An arginine projects from a strand at the binding site of the target, a HIT domain-containing protein from Candidatus Berkelbacteria. The binder is an 83-residue minibinder.

Target sequence: MDKCLFCQIIEGNLPCEKVLETSHYMAFKDIHPKAPVHVLIVPKRHVERPEELRAEELHDMFLGSEEIAQILGVKETGYRLIFNVGKHAGQEIDHVHLHLLGGAPSGRMF

Starting binder: DLNEKIVFIFFELDKERNEFLLLVFVWDPERAQLVIDVRVSKKRFEAAMQDILEDLRDELGVSEELLEEVREEFEEIEKEINQ

A model of the two together, with the target as the first chain:
């Protein structure tokens, strides 16, 4: 059993506010949101770096981001996707994830 | 310049729906972070272009030199749309 926090959420061992799920990923709300809409799109397979994702996983996650943006009302207003690729100060989880952020002008996000 | 951001633009026009998809990829080497600004619009391309340019400057801190390069590329895309 993987001790990774995201793996535990995906396996149902920890609670989350799920937004969408496919065979390749689960998307759920960030518990410390940086924007009115802040969702984490997380591959079900434990992968530590974006370049290790399979093409079908990345494609599904990317298409899913548009659907999530539609569900949460930020598609027409615009949204931002963020991958943190390298390990640097402040990176705490070694399970790759895509951030989806929307719903506010830049100045109101902090 | 090892700390310069890299910007890549992907644009696709769906003429049947009169919609476009604009993706602007920004690689920030200082943060080792990839940011993708996404606009999907039935509106004129010019409005989406200006919104992205403001975001690049104000949120992502893209240099004025790089912003001018992006603006030039947007203008070329706009010419293609209008032909």
């Amino acid at each position: 059993m993987d001790k990774c926090l995201f793996c535990q959420i995906i396996e149902g061992n920890l609670p989350c506010e799920k937004v969408l799920e496919t065979s390749h990923y689960m998307a759920f709300k960030d518990i410390h949101p940086k924007a009115p809409v802040h969702v984490l799109i997380v591959p079900k397979r434990h992968v530590e770096r974006p370049e290790e994702l399979r093409a079908e996983e990345l494609h599904d996650m990317f298409l899913g981001s548009e659907e999530i943006a539609q569900i949460l009302g930020v598609k027409e207003t615009g949204y931002r996707l963020i991958f943190n690729v390298g390990k640097h100060a402040g990176q705490e989880i070694d399970h790759v994830h895509l951030h989806l952020l929307g719903g506010a002008p830049s100045g109101r996000m902090f | 310049d090892l700390n310069e951001k890299i910007v890549f633009i992907f644009f696709e026009l769906d003429k049947e729906r009169n919609e476009f998809l604009l993706l602007v990829f920004v690689w920030d080497p200082e943060r080792a972070q990839l940011v993708i600004d996404v606009r999907v619009s039935k509106k004129r391309f010019e409005a989406a272009m200006q919104d992205i340019l403001e975001d690049l400057r104000d949120e992502l801190g893209v240099s004025e030199e790089l912003l001018e390069e992006v603006r030039e590329e947007f203008e070329e895309i706009e010419k293609e749309i209008n032909q």

At the outset, the binder's third strand pairs with the target strand carrying that arginine, Arg80. All structures and binding outcomes here are computed by a model, not measured. Each trial is compared with the parent sequence, the best design so far, and only improvements are carried forward. Swaps always refer to the binder.

## Trial 1

Problem: How does R31Y+E59N rate as a modification?

Solution: Very harmful to predicted binding, with no reliable placement for the binder. Its loop residue Arg31 has no stable contact in the parent, and helical Glu59 only grazes the target around Arg80, so the contacts don't explain the loss.

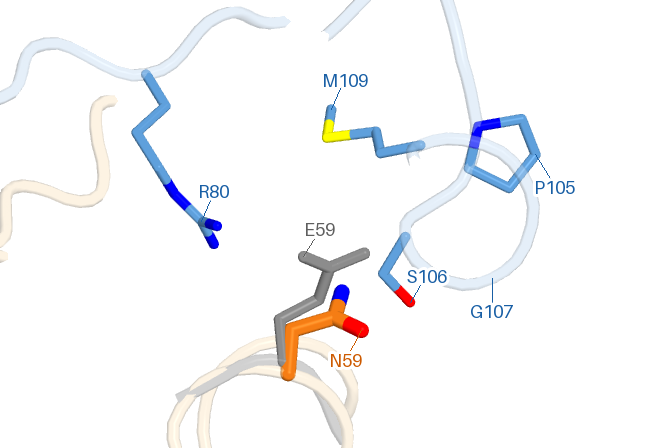
E59N overlaid on the parent's pose near target Arg80 and Met109, with the old side chain gray, the new orange and target residues blue. Dashes in these pictures mark polar contacts in a single prediction; the text goes by what most predictions agree on, which may be fewer bonds.

## Trial 2

Problem: Is Q33I+L34Q+V38T a gain, a loss or a wash?

Solution: A large predicted loss, leaving no trustworthy pose. In the parent's pairing strand, Gln33 hydrogen-bonds to target Asn84, while Leu34 and Val38 rest against target Phe83 and Tyr79. Isoleucine cannot make that side-chain bond, and the polar replacements may suit aromatic neighbors poorly.

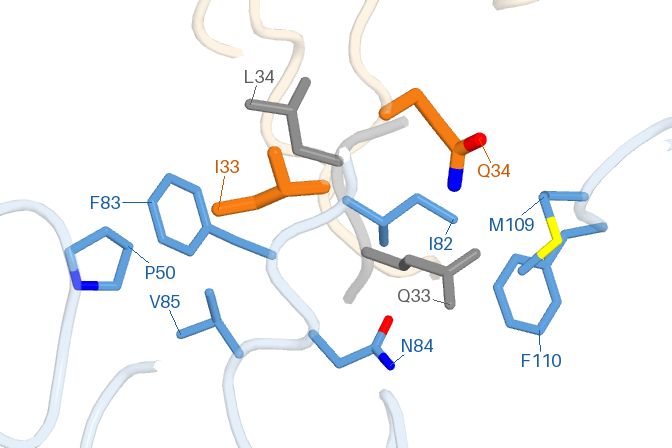
Q33I and L34Q beside target Ile82, Phe83 and Asn84.

## Trial 3

Problem: True or false: with Q33E+E59R, predicted binding falls below the parent's.

Solution: True, and by far; the model cannot settle on a complex. Glutamate puts a charge where Gln33 lies against the target's hydrophobic Ile82, and Arg59 could repel target Arg80. Either might be responsible.

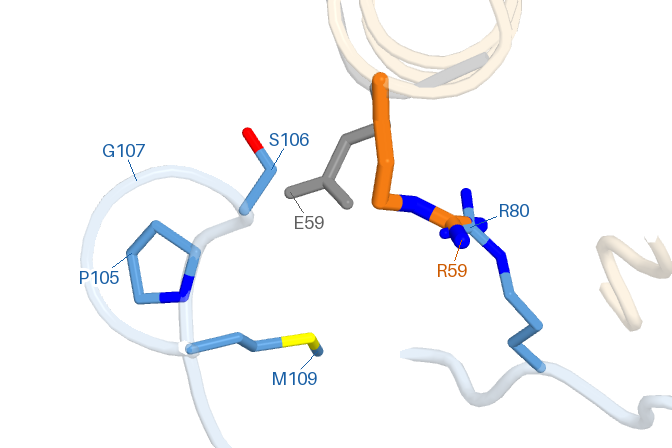
E59R overlaid on the parent's pose near target Arg80 and Met109.

## Trial 4

Problem: How does L23I+A32Y change affinity?

Solution: It lowers predicted affinity. Ile23 loses leucine's contact with target Phe62. Tyr32 keeps the backbone hydrogen bond to target Val85 but loses hold of Gly86, and binder Glu19 comes near the like-charged target Glu76. Any of these could contribute.

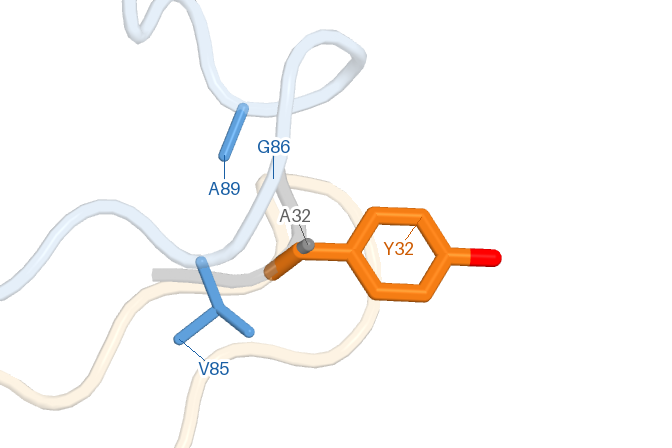
A32Y beside target Val85, Gly86 and Ala89.

## Trial 5

Problem: What impact does L34W+D55E+L60F have on binding strength?

Solution: Predicted strength drops sharply, and no dependable pose remains. In the parent, Leu34 meets target Phe83, while Asp55 forms a salt bridge with target Arg80 and Leu60 leans on it. All three replacements are larger and may crowd the interface.

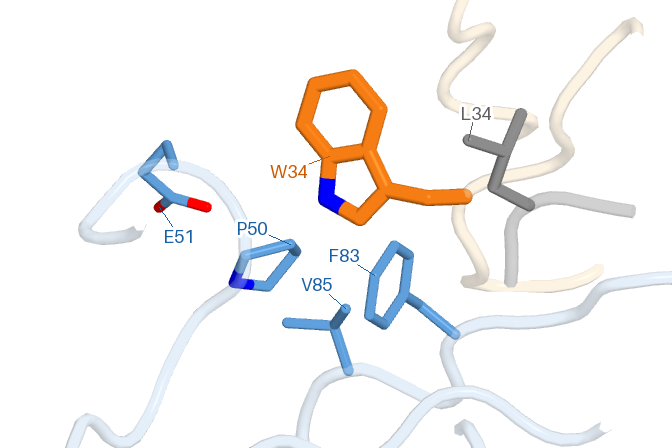
L34W beside target Pro50, Phe83 and Val85.

## Trial 6

Problem: True or false: A32S+Q33F would cost some predicted binding.

Solution: True, a great deal, and the binder's position becomes uncertain. In the parent, Ala32 bonds to the backbone of target Val85 and Gly86. Serine could do likewise, but phenylalanine cannot reproduce Gln33's hydrogen bond to target Asn84, which seems the likelier problem.

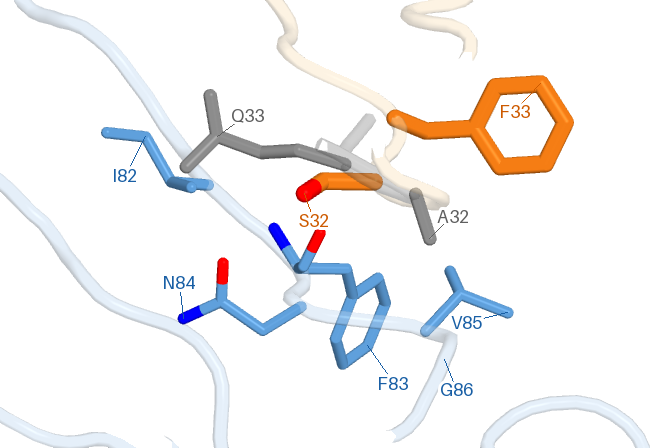
A32S and Q33F overlaid on the parent's pose along target Ile82 to Gly86.

## Trial 7

Problem: How does L23K+R31E rate as a modification?

Solution: Very harmful, the model predicts, and it finds no convincing complex. Lysine brings a charge to where Leu23 meets the target's Phe62 ring, plausibly a poor match. The charge reversal at position 31 removes no stable contact but cannot be cleared.

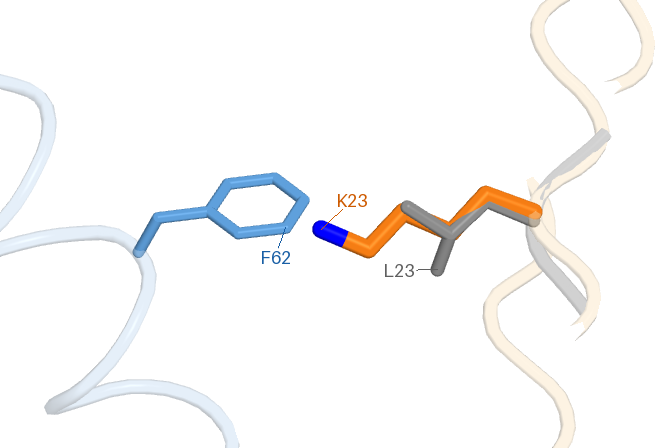
L23K overlaid on the parent's pose beside target Phe62.

## Trial 8

Problem: Is V40T+R44A a gain, a loss or a wash?

Solution: A predicted gain, making this the parent sequence. Thr40 keeps valine's packing on target Lys75 and adds a hydrogen bond to its backbone, probably helpful. Ala44 brushes target Glu76 and Thr77, whereas arginine had no lasting contact. Binder Arg39 now bonds to the target's Thr77 backbone but nears the like-charged Arg80, and a few strand contacts lapse.

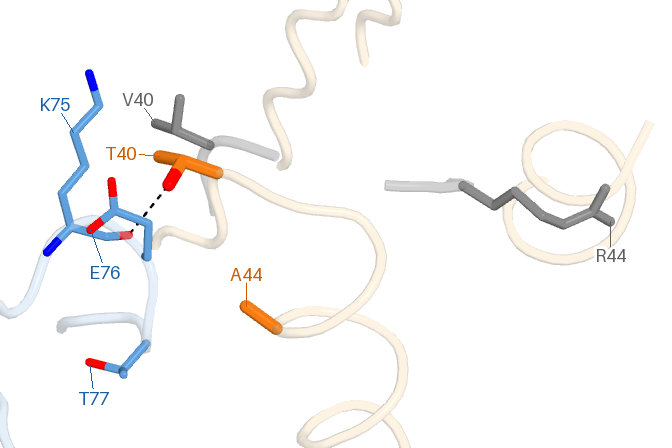
V40T and R44A beside target Lys75, Glu76 and Thr77.

## Trial 9

Problem: True or false: with E30V+R31K, predicted binding falls below the parent's.

Solution: False; it improves, and both swaps join the parent sequence. The old loop residues only skim the target near His88; Val30 has no stable contact and Lys31 grazes target Gly86. Binder Ala32 regains a backbone bond to Gly86, while Ile36 leaves target Phe62. The loop may sit better, but the contacts explain little.

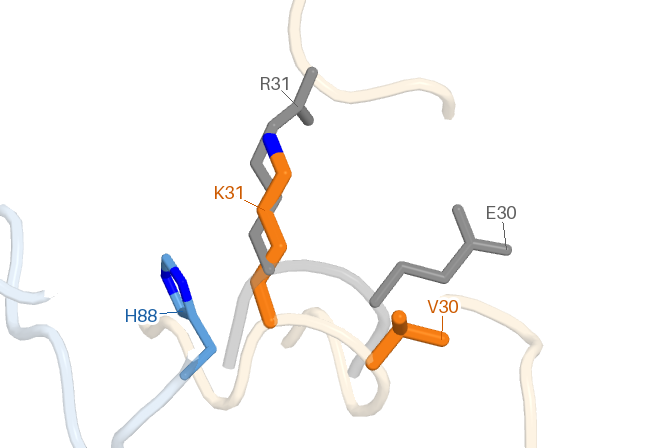
R31K and E30V near target His88.

## Trial 10

Problem: How does A44G+E54Q change affinity?

Solution: It greatly lowers predicted affinity. Gly44 lacks the methyl group that now rests on target Thr77, and neutral Gln54 loses a salt bridge to target Arg108. Glycine may also loosen the binder's helix.

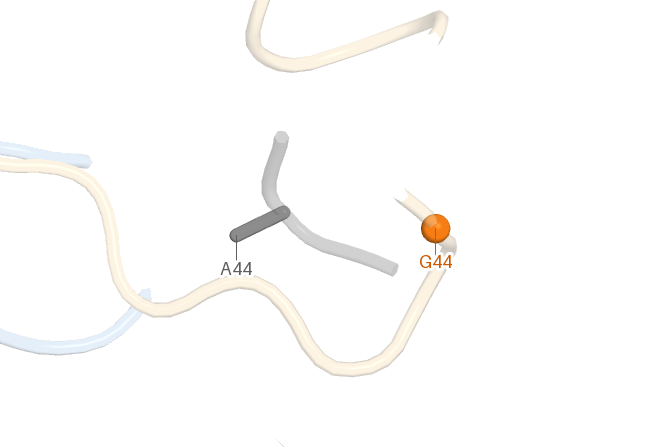
A44G, with the old binder overlaid on the new pose and no target residue close enough to draw.

## Trial 11

Problem: What impact does T40V+D58N have on binding strength?

Solution: Predicted strength decreases. Val40 packs against target Lys75 and Glu76 but has no hydroxyl for the backbone bond, and Asn58 gives up a salt bridge to target Arg108. This fits a useful role for Thr40 without isolating it.

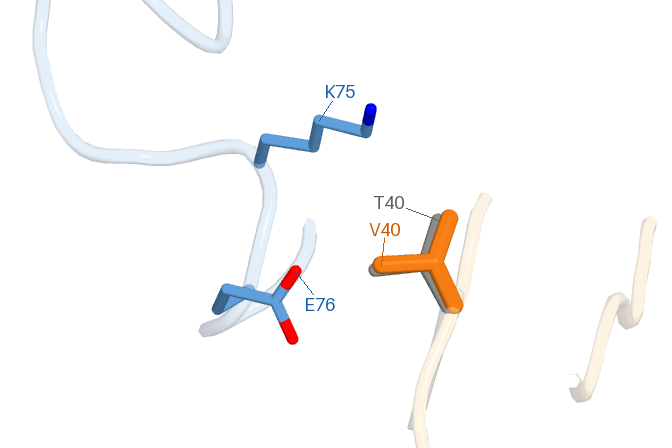
T40V beside target Lys75 and Glu76.

## Trial 12

Problem: True or false: D37Y+L60F would cost some predicted binding.

Solution: True. Tyr37 still lies against target Arg80 but cannot keep aspartate's salt bridge, and Phe60 loses leucine's contact with target Phe110. The binder also slips from target Thr77. Packing on the arginine may be a poor substitute for pairing with its charge.

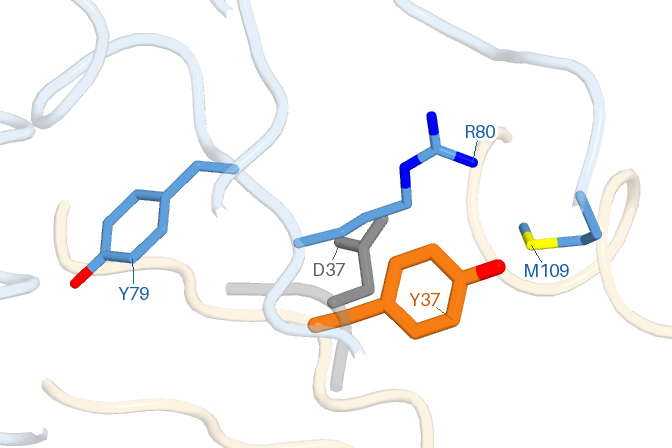
D37Y beside target Tyr79, Arg80 and Met109.

## Trial 13

Problem: How does D1S+F10Y+D37F rate as a modification?

Solution: Harmful to predicted binding. Binder positions 1 and 10 have no stable target contact before or after. Phe37 touches target Arg80 without a salt bridge, making the missing charge the most plausible cause.

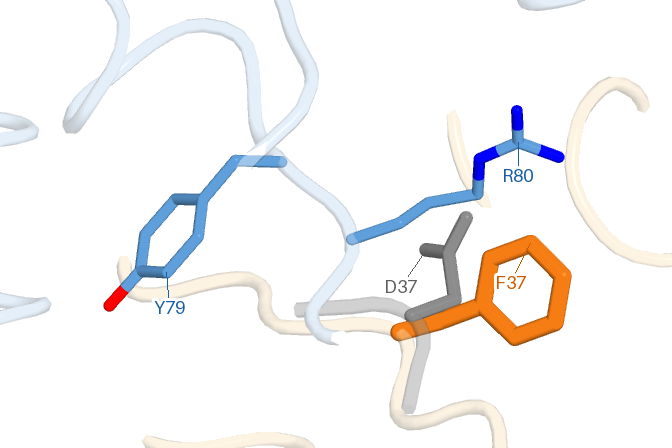
D37F beside target Tyr79 and Arg80.

## Trial 14

Problem: Is A32K+T40D a gain, a loss or a wash?

Solution: A large predicted loss. Lys32 reaches target His88 but drops the backbone bond to Gly86. Asp40 loses threonine's bond to target Lys75 and sits near target Glu66, where like charges probably repel.

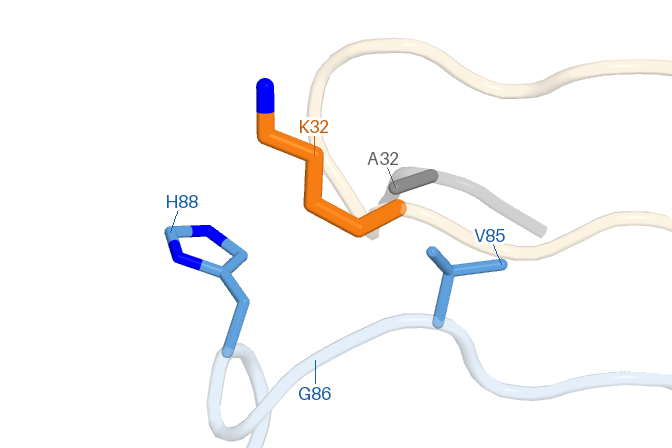
A32K beside target Val85, Gly86 and His88.

## Trial 15

Problem: True or false: with L34I+D37A, predicted binding falls below the parent's.

Solution: True, by a wide margin, and no reliable pose emerges. Alanine cannot form Asp37's salt bridge with target Arg80 and offers little packing. Isoleucine's branching might also disturb the spot where Leu34 pairs with the target's Phe83 backbone.

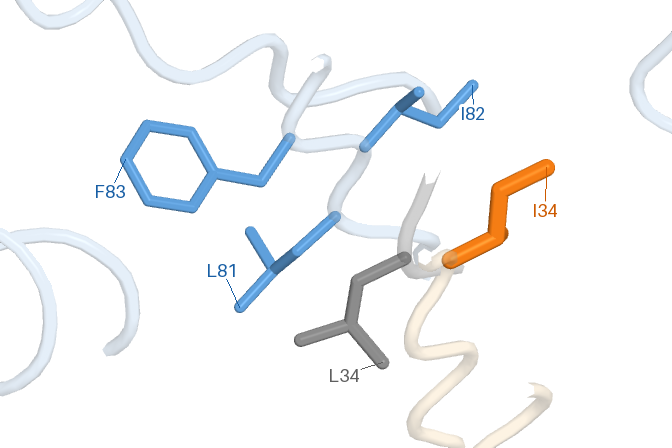
L34I overlaid on the parent's pose beside target Leu81, Ile82 and Phe83.

## Trial 16

Problem: How does D37Y+E54G+E59M change affinity?

Solution: Predicted affinity falls steeply, leaving the binder's placement unresolved. In the parent, Asp37 pairs with target Arg80, Glu54 pairs with Arg108, and Glu59 rests on Phe110. Removing three acids from a surface facing arginines probably costs too much attraction.

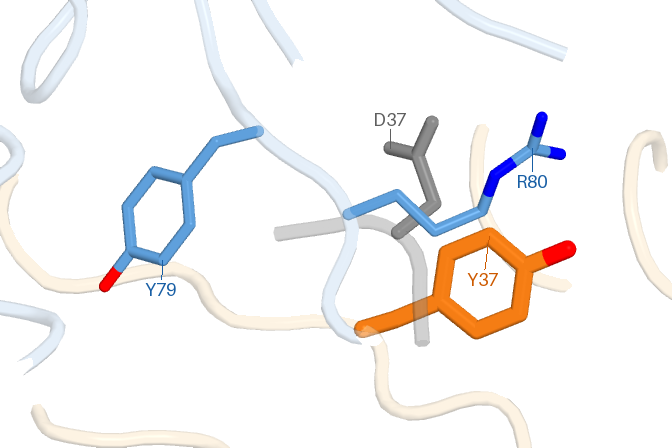
D37Y beside target Tyr79 and Arg80.

## Trial 17

Problem: What impact does R39Y+A48D+D51F have on binding strength?

Solution: Predicted strength increases, and all three swaps enter the parent sequence. Tyr39 keeps arginine's packing on target Gly78, losing the bond to Thr77 but also the like charge near Arg80. Phe51 settles on target Pro105, whereas aspartate lay along Ser106 to Arg108. Position 48 only grazes the target, before and after. Less repulsion and a ring against proline may both help.

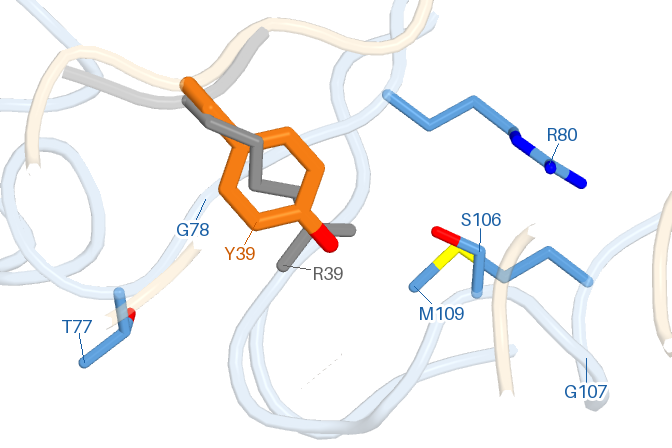
R39Y beside target Thr77, Gly78 and Arg80.

## Trial 18

Problem: True or false: K5P+E19D+D37F would cost some predicted binding.

Solution: True. Binder positions 5 and 19 make no lasting contact either way. Phe37 packs on target Arg80 and Phe110, and binder Val26 and Lys31 also reach Phe110, but these additions apparently cannot replace the lost salt bridge.

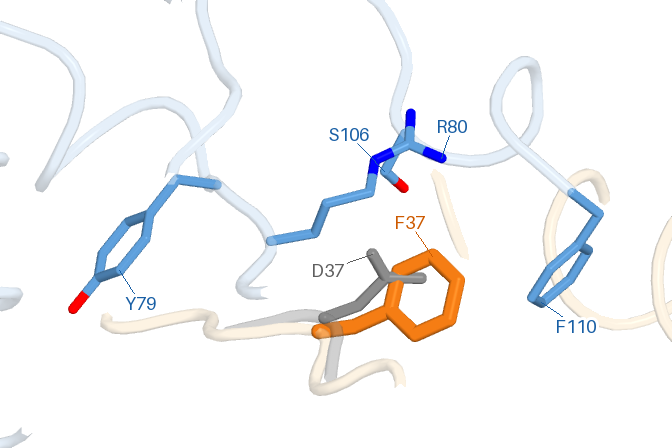
D37F beside target Tyr79, Arg80 and Phe110.

## Trial 19

Problem: How does A32L+E59F rate as a modification?

Solution: Neutral, most likely, in predicted binding, so the parent stays. Leu32 keeps the backbone bond to target Val85 and adds packing on Val85 and Gly86. Phe59 meets target Phe110, whereas glutamate only skimmed Gly107. The contacts don't explain why this brings no gain.

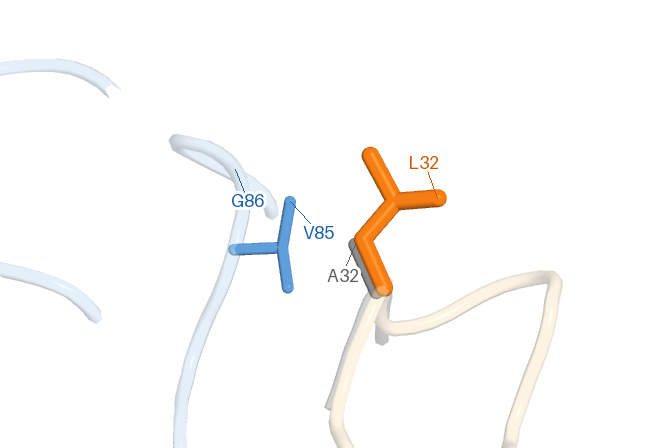
A32L beside target Val85 and Gly86.

## The final design

The best design comes from trial 17 and carries E30V+R31K+R39Y+V40T+R44A+A48D+D51F. Its modelled interface is confident, and it is predicted to bind far better than the starting binder.

Final binder: DLNEKIVFIFFELDKERNEFLLLVFVWDPVKAQLVIDVYTSKKAFEADMQFILEDLRDELGVSEELLEEVREEFEEIEKEINQ

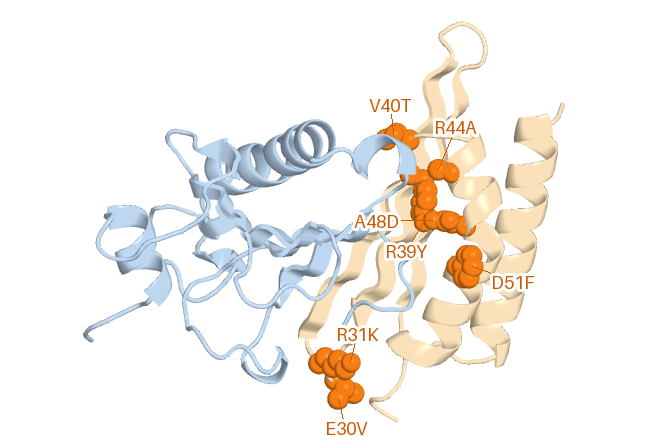
The whole final complex, target pale blue and binder pale orange, with side chains that differ from the start as orange spheres.

## What this target wants

The predictions favor a binder strand whose residues 32, 34, 36 and 38 pair with the backbone of target Val85, Phe83, Leu81 and Tyr79. Along it, they favor binder Gln33 for its hydrogen bond to target Asn84, with Leu34, Val35 and Val38 kept hydrophobic. Target Arg80 appears to want acidic partners, supplied by binder Asp37 and Asp55. Every trial replacing Gln33, Leu34 or Asp37 lowers predicted binding.

Beyond the strand, the predictions favor binder Thr40, whose hydroxyl can reach the target's Lys75 backbone, and a small Ala44 against target Thr77. Aromatic binder residues at 39 and 51 appear to suit target Gly78 and Pro105.

They argue against trading salt bridges for bulk, placing positive charge near target Arg80, or putting an acid at binder position 40. Since every trial combines swaps, each single-residue preference remains an inference.